The target is a cupin domain-containing protein from an unclassified Hahella.

Target sequence: MTSDVSPSIQQLVDQLQLSPHPEGGFYRRIFAAPFVVSTPHGERPSATLIYYLLPLGAFSQWHRLRHDEIWLHLGGDRIQIHAIAPDGALVTQTIGPDGGRDAHVPRMRWLAAEPEPGPAGYALVSCIVSPGFDFADFEMGDADELTLLYPKHFDLILRLSRSGSQGG

Starting minibinder: GEEEYEAELRIYQKISIILSIIARFLERIIERTDPDSEISKKARALLRIVRAAMERVKKRGLELIAILREIRAAKRRQQ

Backbone model:
Amino acid sequence: MTSDVSPSIQQLVDQLQLSPHPEGGFYRRIFAAPFVVSTPHGERPSATLIYYLLPLGAFSQWHRLRHDEIWLHLGGDRIQIHAIAPDGALVTQTIGPDGGRDAHVPRMRWLAAEPEPGPAGYALVSCIVSPGFDFADFEMGDADELTLLYPKHFDLILRLSRSGSQGG
Amino acid sequence: GEEEYEAELRIYQKISIILSIIARFLERIIERTDPDSEISKKARALLRIVRAAMERVKKRGLELIAILREIRAAKRRQQ
Repeated sequence: MTSDVSPSIQQLVDQLQLSPHPEGGFYRRIFAAPFVVSTPHGERPSATLIYYLLPLGAFSQWHRLRHDEIWLHLGGDRIQIHAIAPDGALVTQTIGPDGGRDAHVPRMRWLAAEPEPGPAGYALVSCIVSPGFDFADFEMGDADELTLLYPKHFDLILRLSRSGSQGG
Repeated sequence: GEEEYEAELRIYQKISIILSIIARFLERIIERTDPDSEISKKARALLRIVRAAMERVKKRGLELIAILREIRAAKRRQQ
């Protein structure tokens, strides 16, 4: 009988050369297409690709992109990906080692994600953005604003938000 | 001032959440009852009132966020 040992989170961060992401977790861009396209907000690579690591207990806080995003499960535990459409509809996609391995989040959806509990203690994914990712297309969610826009989803919004300087 | 606007914003956030809970309850009643029943008709009428209130609360809340953003931006320019 052989035993399987999952790499520690720090070992994965080191091995994959990951850095902290503003929305949560750790990432590294591994591909930016040399073919450039024009968008209303400037030129972008036609696609970009990252590794994205979310330890259990961490989450990708609510954010929005001007462009489509695809998530591919690479390792670790299941991950839930929540998207709120402009009309308020919530879609949750779960990807993992034992189910679907890919999810598409259309542009201009508020998006958050978190790993499910499991034996690995993390989820590792690849995120593809097309046209390619640029922080000019990225918007971090404001929990106060999001709960007013989508009060039906207040519990999920608050759970996957980090407090800003809220005062008191 | 900023603190007063923040306090007002928190009140409107709580009201918005409460109204959304009421709206979901009414929606479930409508889903589970005959559309021609008295209960369904009353639930639909009340849901319209609740949704109108939700829109007013949302509008004011978003105005407060805009005001707070302007105040905070002005403070950063002075520093």

All structures and effects described here are computed, and none has been measured experimentally.

## Step 1: position 58

The mutation p.Lys58Ile replaces a lysine in the binder's second helix that rests against the target's Leu148 and Leu149. Predicted affinity is lower, and the parent sequence stays. The variant has no reliable pose to inspect, but a rigid, branched side chain may fit here less easily than flexible lysine.

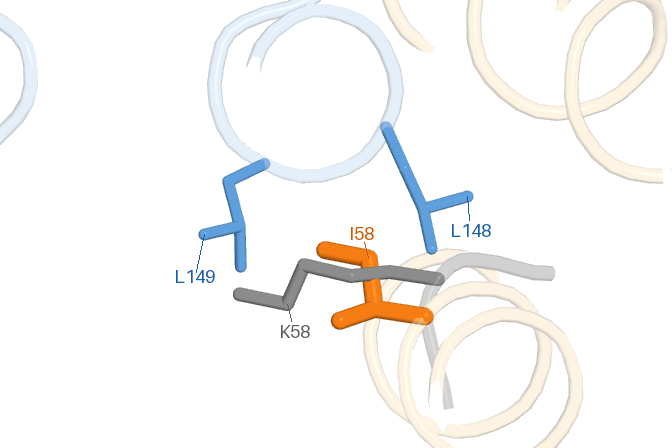
p.Lys58Ile near target Leu148 and Leu149, with the old side chain gray, the new one orange and target residues blue. Throughout, dashed lines are the polar contacts of just the one model drawn; some don't hold up in repeat predictions, and the text doesn't count them.

## Step 2: position 27

Glu27, in the binder's first helix, only grazes the target's Lys152. With p.Glu27Leu, computed binding goes down. No dependable complex emerges, though losing a negative charge near that lysine is a plausible cause.

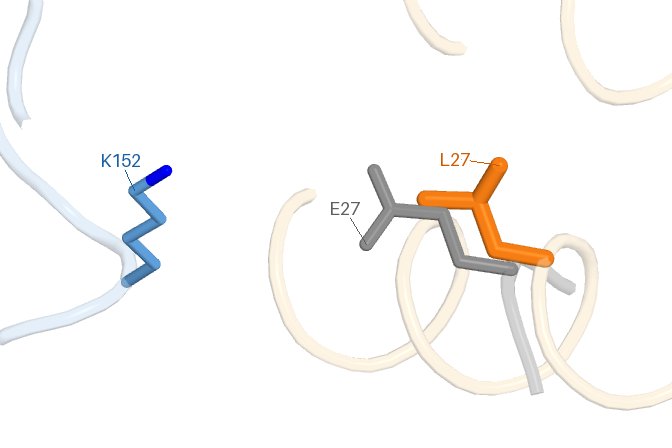
p.Glu27Leu beside target Lys152.

## Step 3: position 27

Next, p.Glu27His puts a polar ring in place of the same glutamate at the edge of target Lys152. The predicted effect is negative, so Glu27 stays. Placement is again uncertain, but the two substitutions together suggest that the charge matters more than polarity alone.

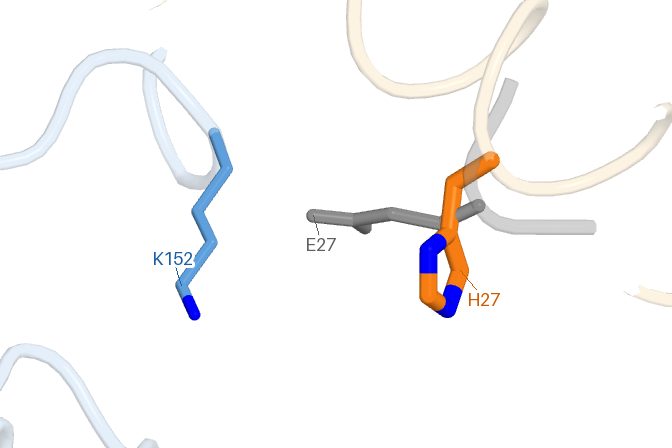
p.Glu27His beside target Lys152.

## Step 4: positions 9, 10 and 24

In p.Leu9Asp/p.Arg10Gln/p.Arg24Trp, all on the first helix, the original Leu9 touches target Asp144, Arg10 has no consistent partner, and Arg24 lies against target Lys152. Computed binding drops sharply, and the set is discarded. There is no trustworthy pose. An aspartate near Asp144 could be repulsive, but the three mutations cannot be separated.

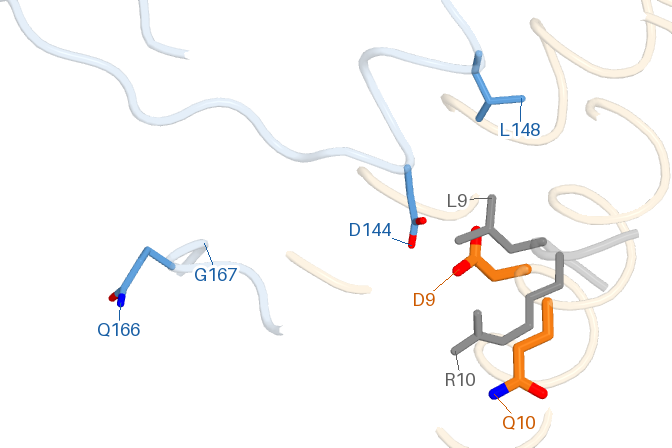
p.Leu9Asp and p.Arg10Gln with target Asp144, Leu148, Gln166 and Gly167.

## Step 5: position 13

The mutation p.Gln13Leu removes a first-helix glutamine that hydrogen-bonds to the target's Thr147 and to both the backbone and side chain of Asp144, while leaning on Asp144 and Leu148. Predicted affinity is much higher, and this becomes the parent sequence.

Leu13 packs against Asp144, Thr147 and Leu148. Around it, binder Arg10 gains a salt bridge to Asp144, Ile17 reaches Thr147 and Leu62 meets Leu148, while Leu9 loses most of its hold on Asp144. The glutamine's hydrogen bonds probably did little more than replace bonds to water, whereas leucine buries nonpolar surface and seems to seat both helices better.

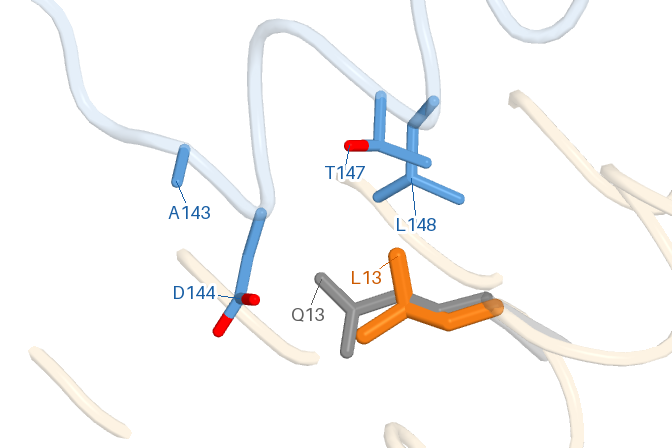
p.Gln13Leu with target Ala143, Asp144, Thr147 and Leu148.

## Step 6: position 16

One turn along, binder Ser16 makes only glancing contact with target Thr147, Leu148 and Pro151. After p.Ser16Leu, computed binding is essentially unchanged, and the mutation is not kept. Leu16 does pack on Leu148 and Pro151, while binder Met54 gains Pro151 and Leu62 gains Leu149. These contacts do not explain the lack of benefit.

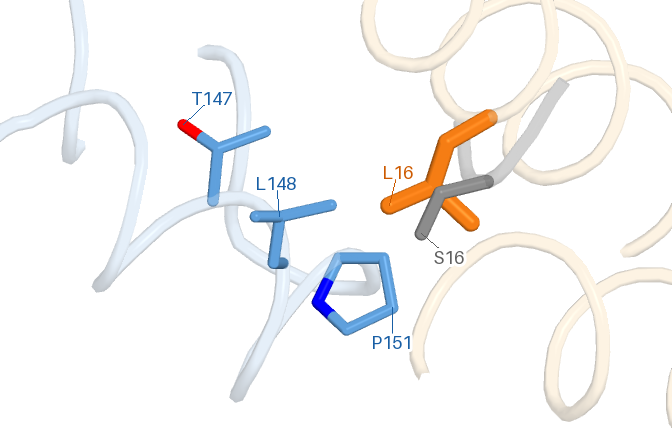
p.Ser16Leu with target Thr147, Leu148 and Pro151.

## Step 7: positions 9, 10 and 16

The combination p.Leu9Met/p.Arg10Gly/p.Ser16Arg alters a leucine that brushes target Asp144 and Leu148, the arginine paired with Asp144, and the serine near Thr147, Leu148 and Pro151. The predicted effect is strongly negative, and the parent sequence stands. No convincing pose is found. Glycine may weaken the helix, and arginine may suit the nonpolar patch poorly, but neither is tested alone.

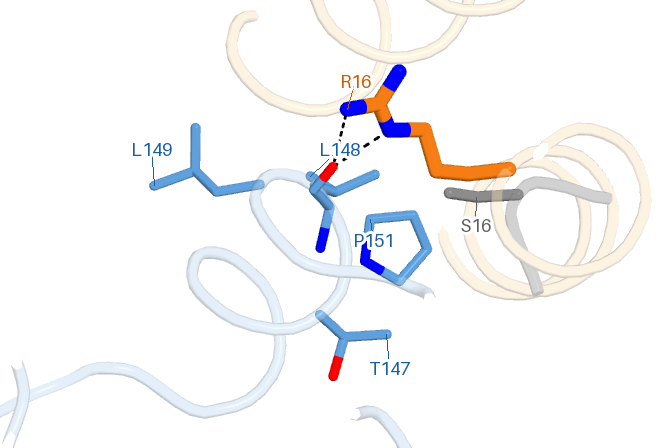
p.Ser16Arg with target Thr147, Leu148, Leu149 and Pro151.

## Step 8: position 16

With p.Ser16Ile, a branched side chain replaces the serine that skims target Thr147, Leu148 and Pro151. Computed binding goes up, and Ile16 joins the parent sequence.

It packs on Leu148 and Pro151. Binder Met54 picks up Pro151 and Leu62 picks up Leu149, which Lys58 releases. The gains are those seen with leucine, so the difference presumably lies in shape: isoleucine carries its bulk closer to the backbone and may fill this gap more snugly.

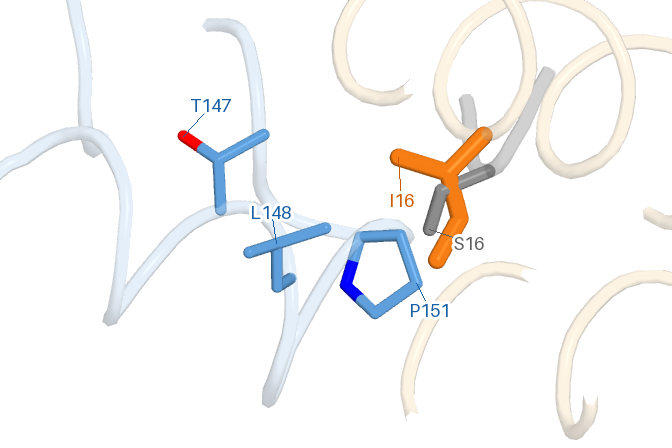
p.Ser16Ile with target Thr147, Leu148 and Pro151.

## Step 9: positions 20, 24 and 58

Three side chains shrink in p.Ser20Ala/p.Arg24Asn/p.Lys58Ala. Binder Ser20 touches target Pro151 and hydrogen-bonds to its backbone, Arg24 bonds to the backbone of Lys152, and Lys58 lies on Leu148. Predicted affinity is higher, and all three are carried forward.

Ala20 gives up the hydrogen bond but packs on both Pro151 and Phe154. Asn24 keeps the backbone bond to Lys152, and Ala58 scarcely reaches Leu148. Better nonpolar packing could help, as could removing a positive charge near Lys152, but the credit belongs to the set.

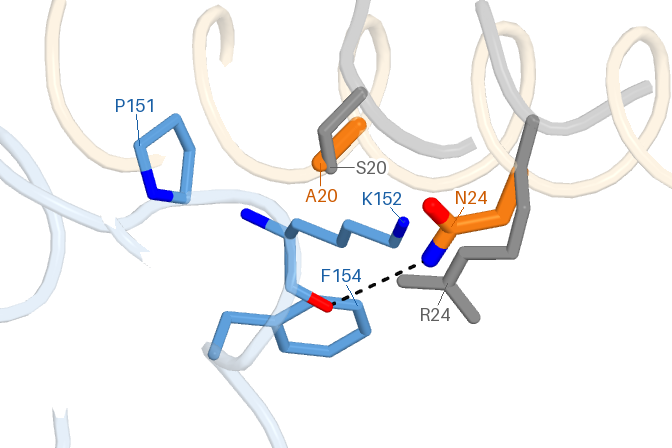
p.Ser20Ala and p.Arg24Asn with target Pro151, Lys152 and Phe154.

## Step 10: position 62

Leu62, on the binder's second helix, sits against target Glu145, Leu148 and Leu149. The mutation p.Leu62Asn has a large negative predicted effect and is rejected. Asparagine retains only a faint contact with Leu148. It is similar in size but polar, and probably makes a poor cover for the two target leucines.

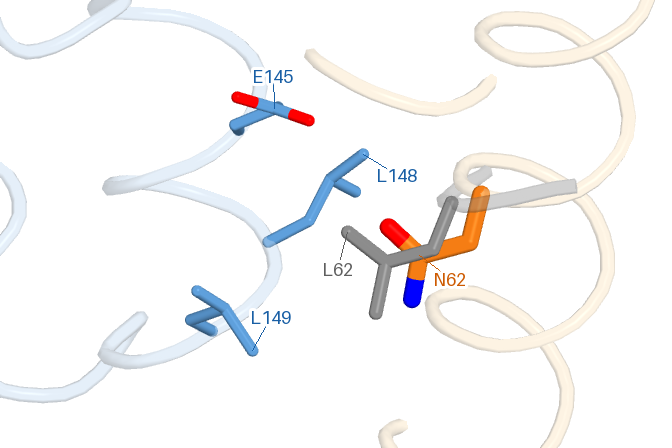
p.Leu62Asn with target Glu145, Leu148 and Leu149.

## Step 11: position 10

The mutation p.Arg10Met takes away the binder arginine that forms a salt bridge with target Asp144. Predicted affinity hardly moves, and the parent sequence keeps Arg10. Methionine finds no lasting contact, so the bridge appears to be worth little, as is common for ion pairs exposed to water.

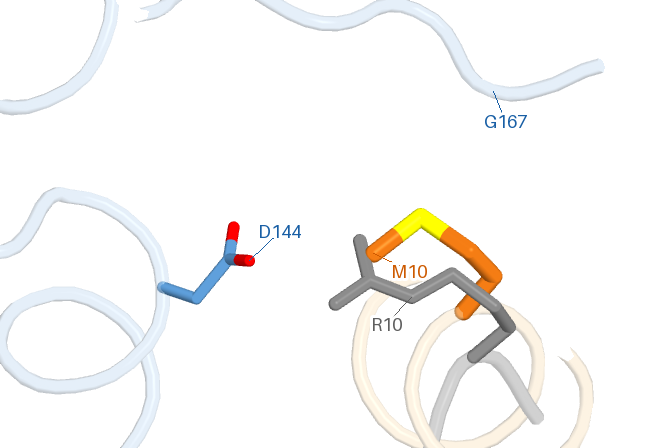
p.Arg10Met with target Asp144 and Gly167.

## Step 12: positions 10, 62 and 69

In p.Arg10Trp/p.Leu62Asn/p.Arg69Phe, the residues replaced are the arginine bridging to target Asp144, the leucine covering Glu145, Leu148 and Leu149, and a second-helix arginine bridging to Asp142 and Glu145. Computed binding falls steeply, and none is kept. The variant cannot be placed with confidence. Since p.Leu62Asn is so costly alone, this result says little about either arginine.

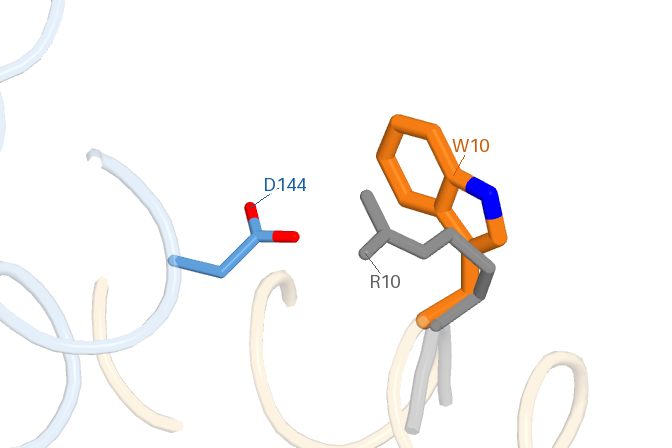
p.Arg10Trp near target Asp144, with the variant laid onto the earlier design's pose.

## Step 13: position 58

Binder Ala58 is barely in contact with target Leu148, and p.Ala58Trp greatly enlarges it. Predicted affinity is much lower, so alanine stays. Trp58 does pack on Leu148, but the first helix suffers: Ile16 loses Leu148, Ala20 loses Phe154, and Asn24 loses its bond to Lys152. The ring probably acts as a wedge. Together with the isoleucine result, this suggests little room for rigid bulk here.

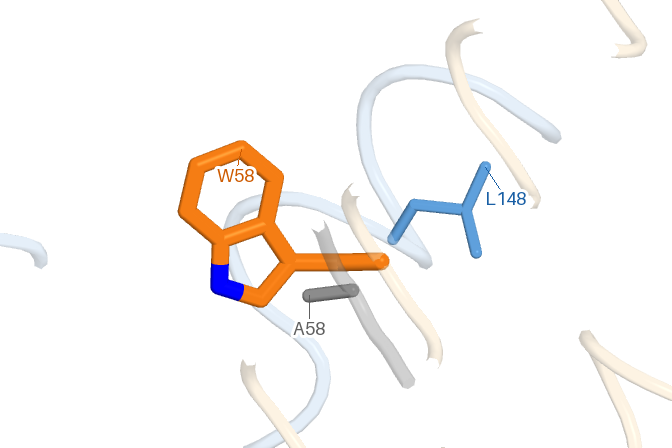
p.Ala58Trp beside target Leu148.

## Step 14: position 12

The mutation p.Tyr12Leu changes a first-helix tyrosine with no regular target contact. The predicted effect is neutral, and the parent sequence is unchanged. Leucine makes no steady contact either, as expected for a position outside the interface.

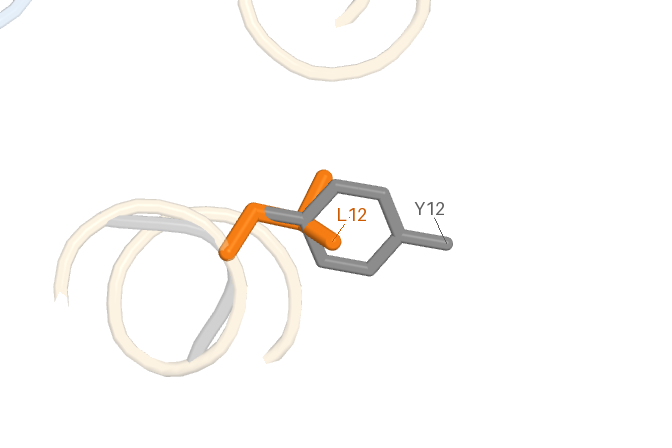
p.Tyr12Leu, with no target residue close enough to be drawn.

## Step 15: position 17

Binder Ile17 spans target Thr147 and Phe154. With p.Ile17Trp, computed binding goes down substantially, and isoleucine is retained. Tryptophan still meets Phe154 but loses Thr147. Its broad, flat ring likely cannot settle between the two as isoleucine does.

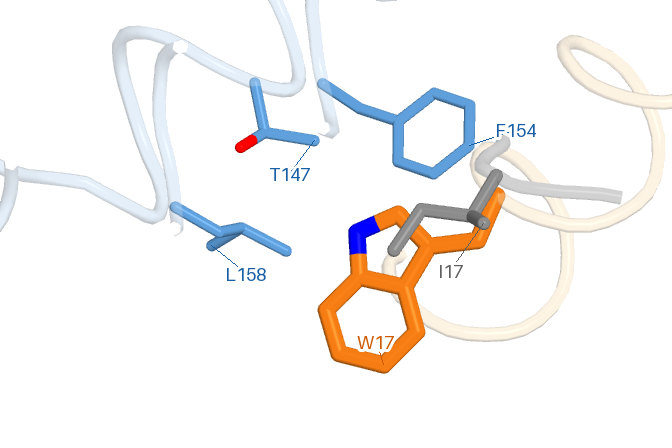
p.Ile17Trp with target Thr147, Phe154 and Leu158.

## Step 16: position 16

The mutation p.Ile16Phe puts an aromatic ring where isoleucine contacts target Leu148 and Pro151. The predicted effect is heavily negative, and Ile16 stays. Phe16 touches both and adds Thr147, and binder Ala58 gains Leu148. However, Leu13 and Ile17 lose Thr147, and Ala20 loses Pro151. The ring seems to make its own contacts by propping its neighbors away from the target.

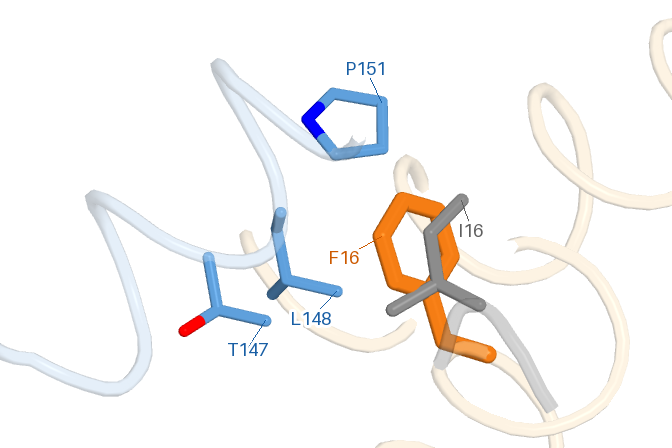
p.Ile16Phe with target Thr147, Leu148 and Pro151.

## Step 17: position 65

On the binder's second helix, Ile65 rests on target Asp144, Glu145 and Leu148. Trimming it with p.Ile65Val leaves computed binding about level, and the mutation is not adopted. Valine only brushes those residues and Asp142, while binder Leu9 regains Asp144. The lost packing is either minor or offset by that adjustment.

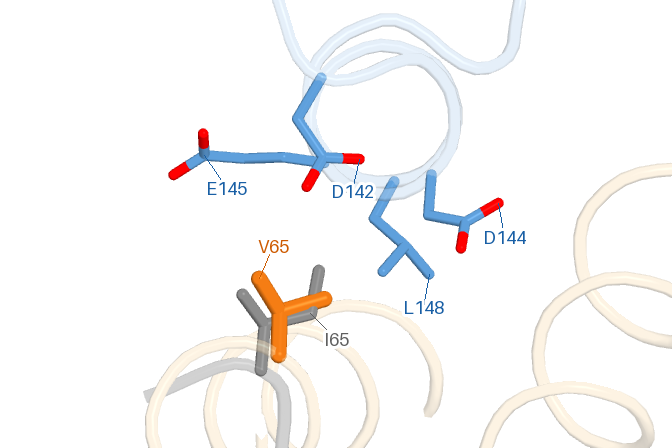
p.Ile65Val with target Asp142, Asp144, Glu145 and Leu148.

## Step 18: position 20

The mutation p.Ala20Gly removes the binder methyl group that lies against target Pro151 and Phe154. Predicted affinity is lower, and alanine remains. Gly20 loses Phe154 and only grazes Pro151 and Lys152. Binder Asn24 and Glu27 now pack on Lys152, but Arg51 also comes close to that like charge. Lost packing, repulsion and a more flexible helix could all contribute.

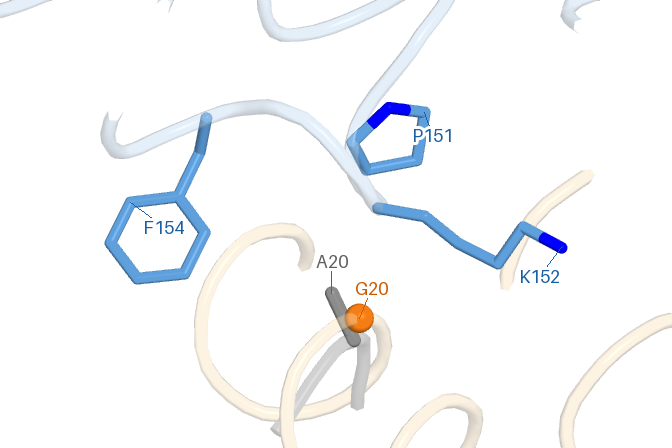
p.Ala20Gly with target Pro151, Lys152 and Phe154.

## What this target wants

The best design comes from step 9 and carries p.Gln13Leu/p.Ser16Ile/p.Ser20Ala/p.Arg24Asn/p.Lys58Ala. Its interface is modelled with confidence, and its predicted affinity is far above that of the starting design.

Final sequence: GEEEYEAELRIYLKIIIILAIIANFLERIIERTDPDSEISKKARALLRIVRAAMERVAKRGLELIAILREIRAAKRRQQ

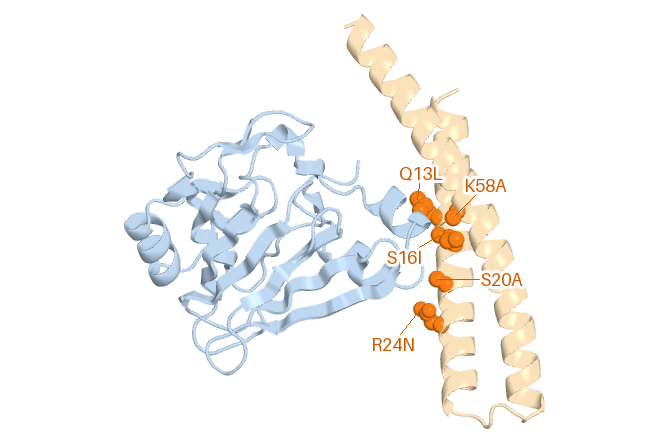
The final complex, with the target pale blue, the binder pale orange and side chains that differ from the start as orange spheres.

The predictions favor close aliphatic packing over the target's Thr147, Leu148, Leu149, Pro151 and Phe154. On the binder's first helix, that means leucine at 13, isoleucine at 16 and 17, and alanine at 20, with Ile21 also touching Phe154. On the second, Leu62 is important, Met54 covers Pro151, position 65 accepts isoleucine or valine, and alanine is accommodated at 58.

Around this core, they favor keeping Glu27, which forms a salt bridge with target Lys152 in the final model, while Asn24 bonds to that lysine's backbone. Binder Arg10 and Arg69 pair with the target's acidic Asp144, Asp142 and Glu145, although Arg10 appears dispensable and Arg69 is never tested alone.

They disfavor large aromatic rings at binder positions 16, 17 and 58, isoleucine at 58, polar side chains at 13 and 62, and glycine at 20. In these models, a new contact tends to help only when the neighboring residues stay seated on the target.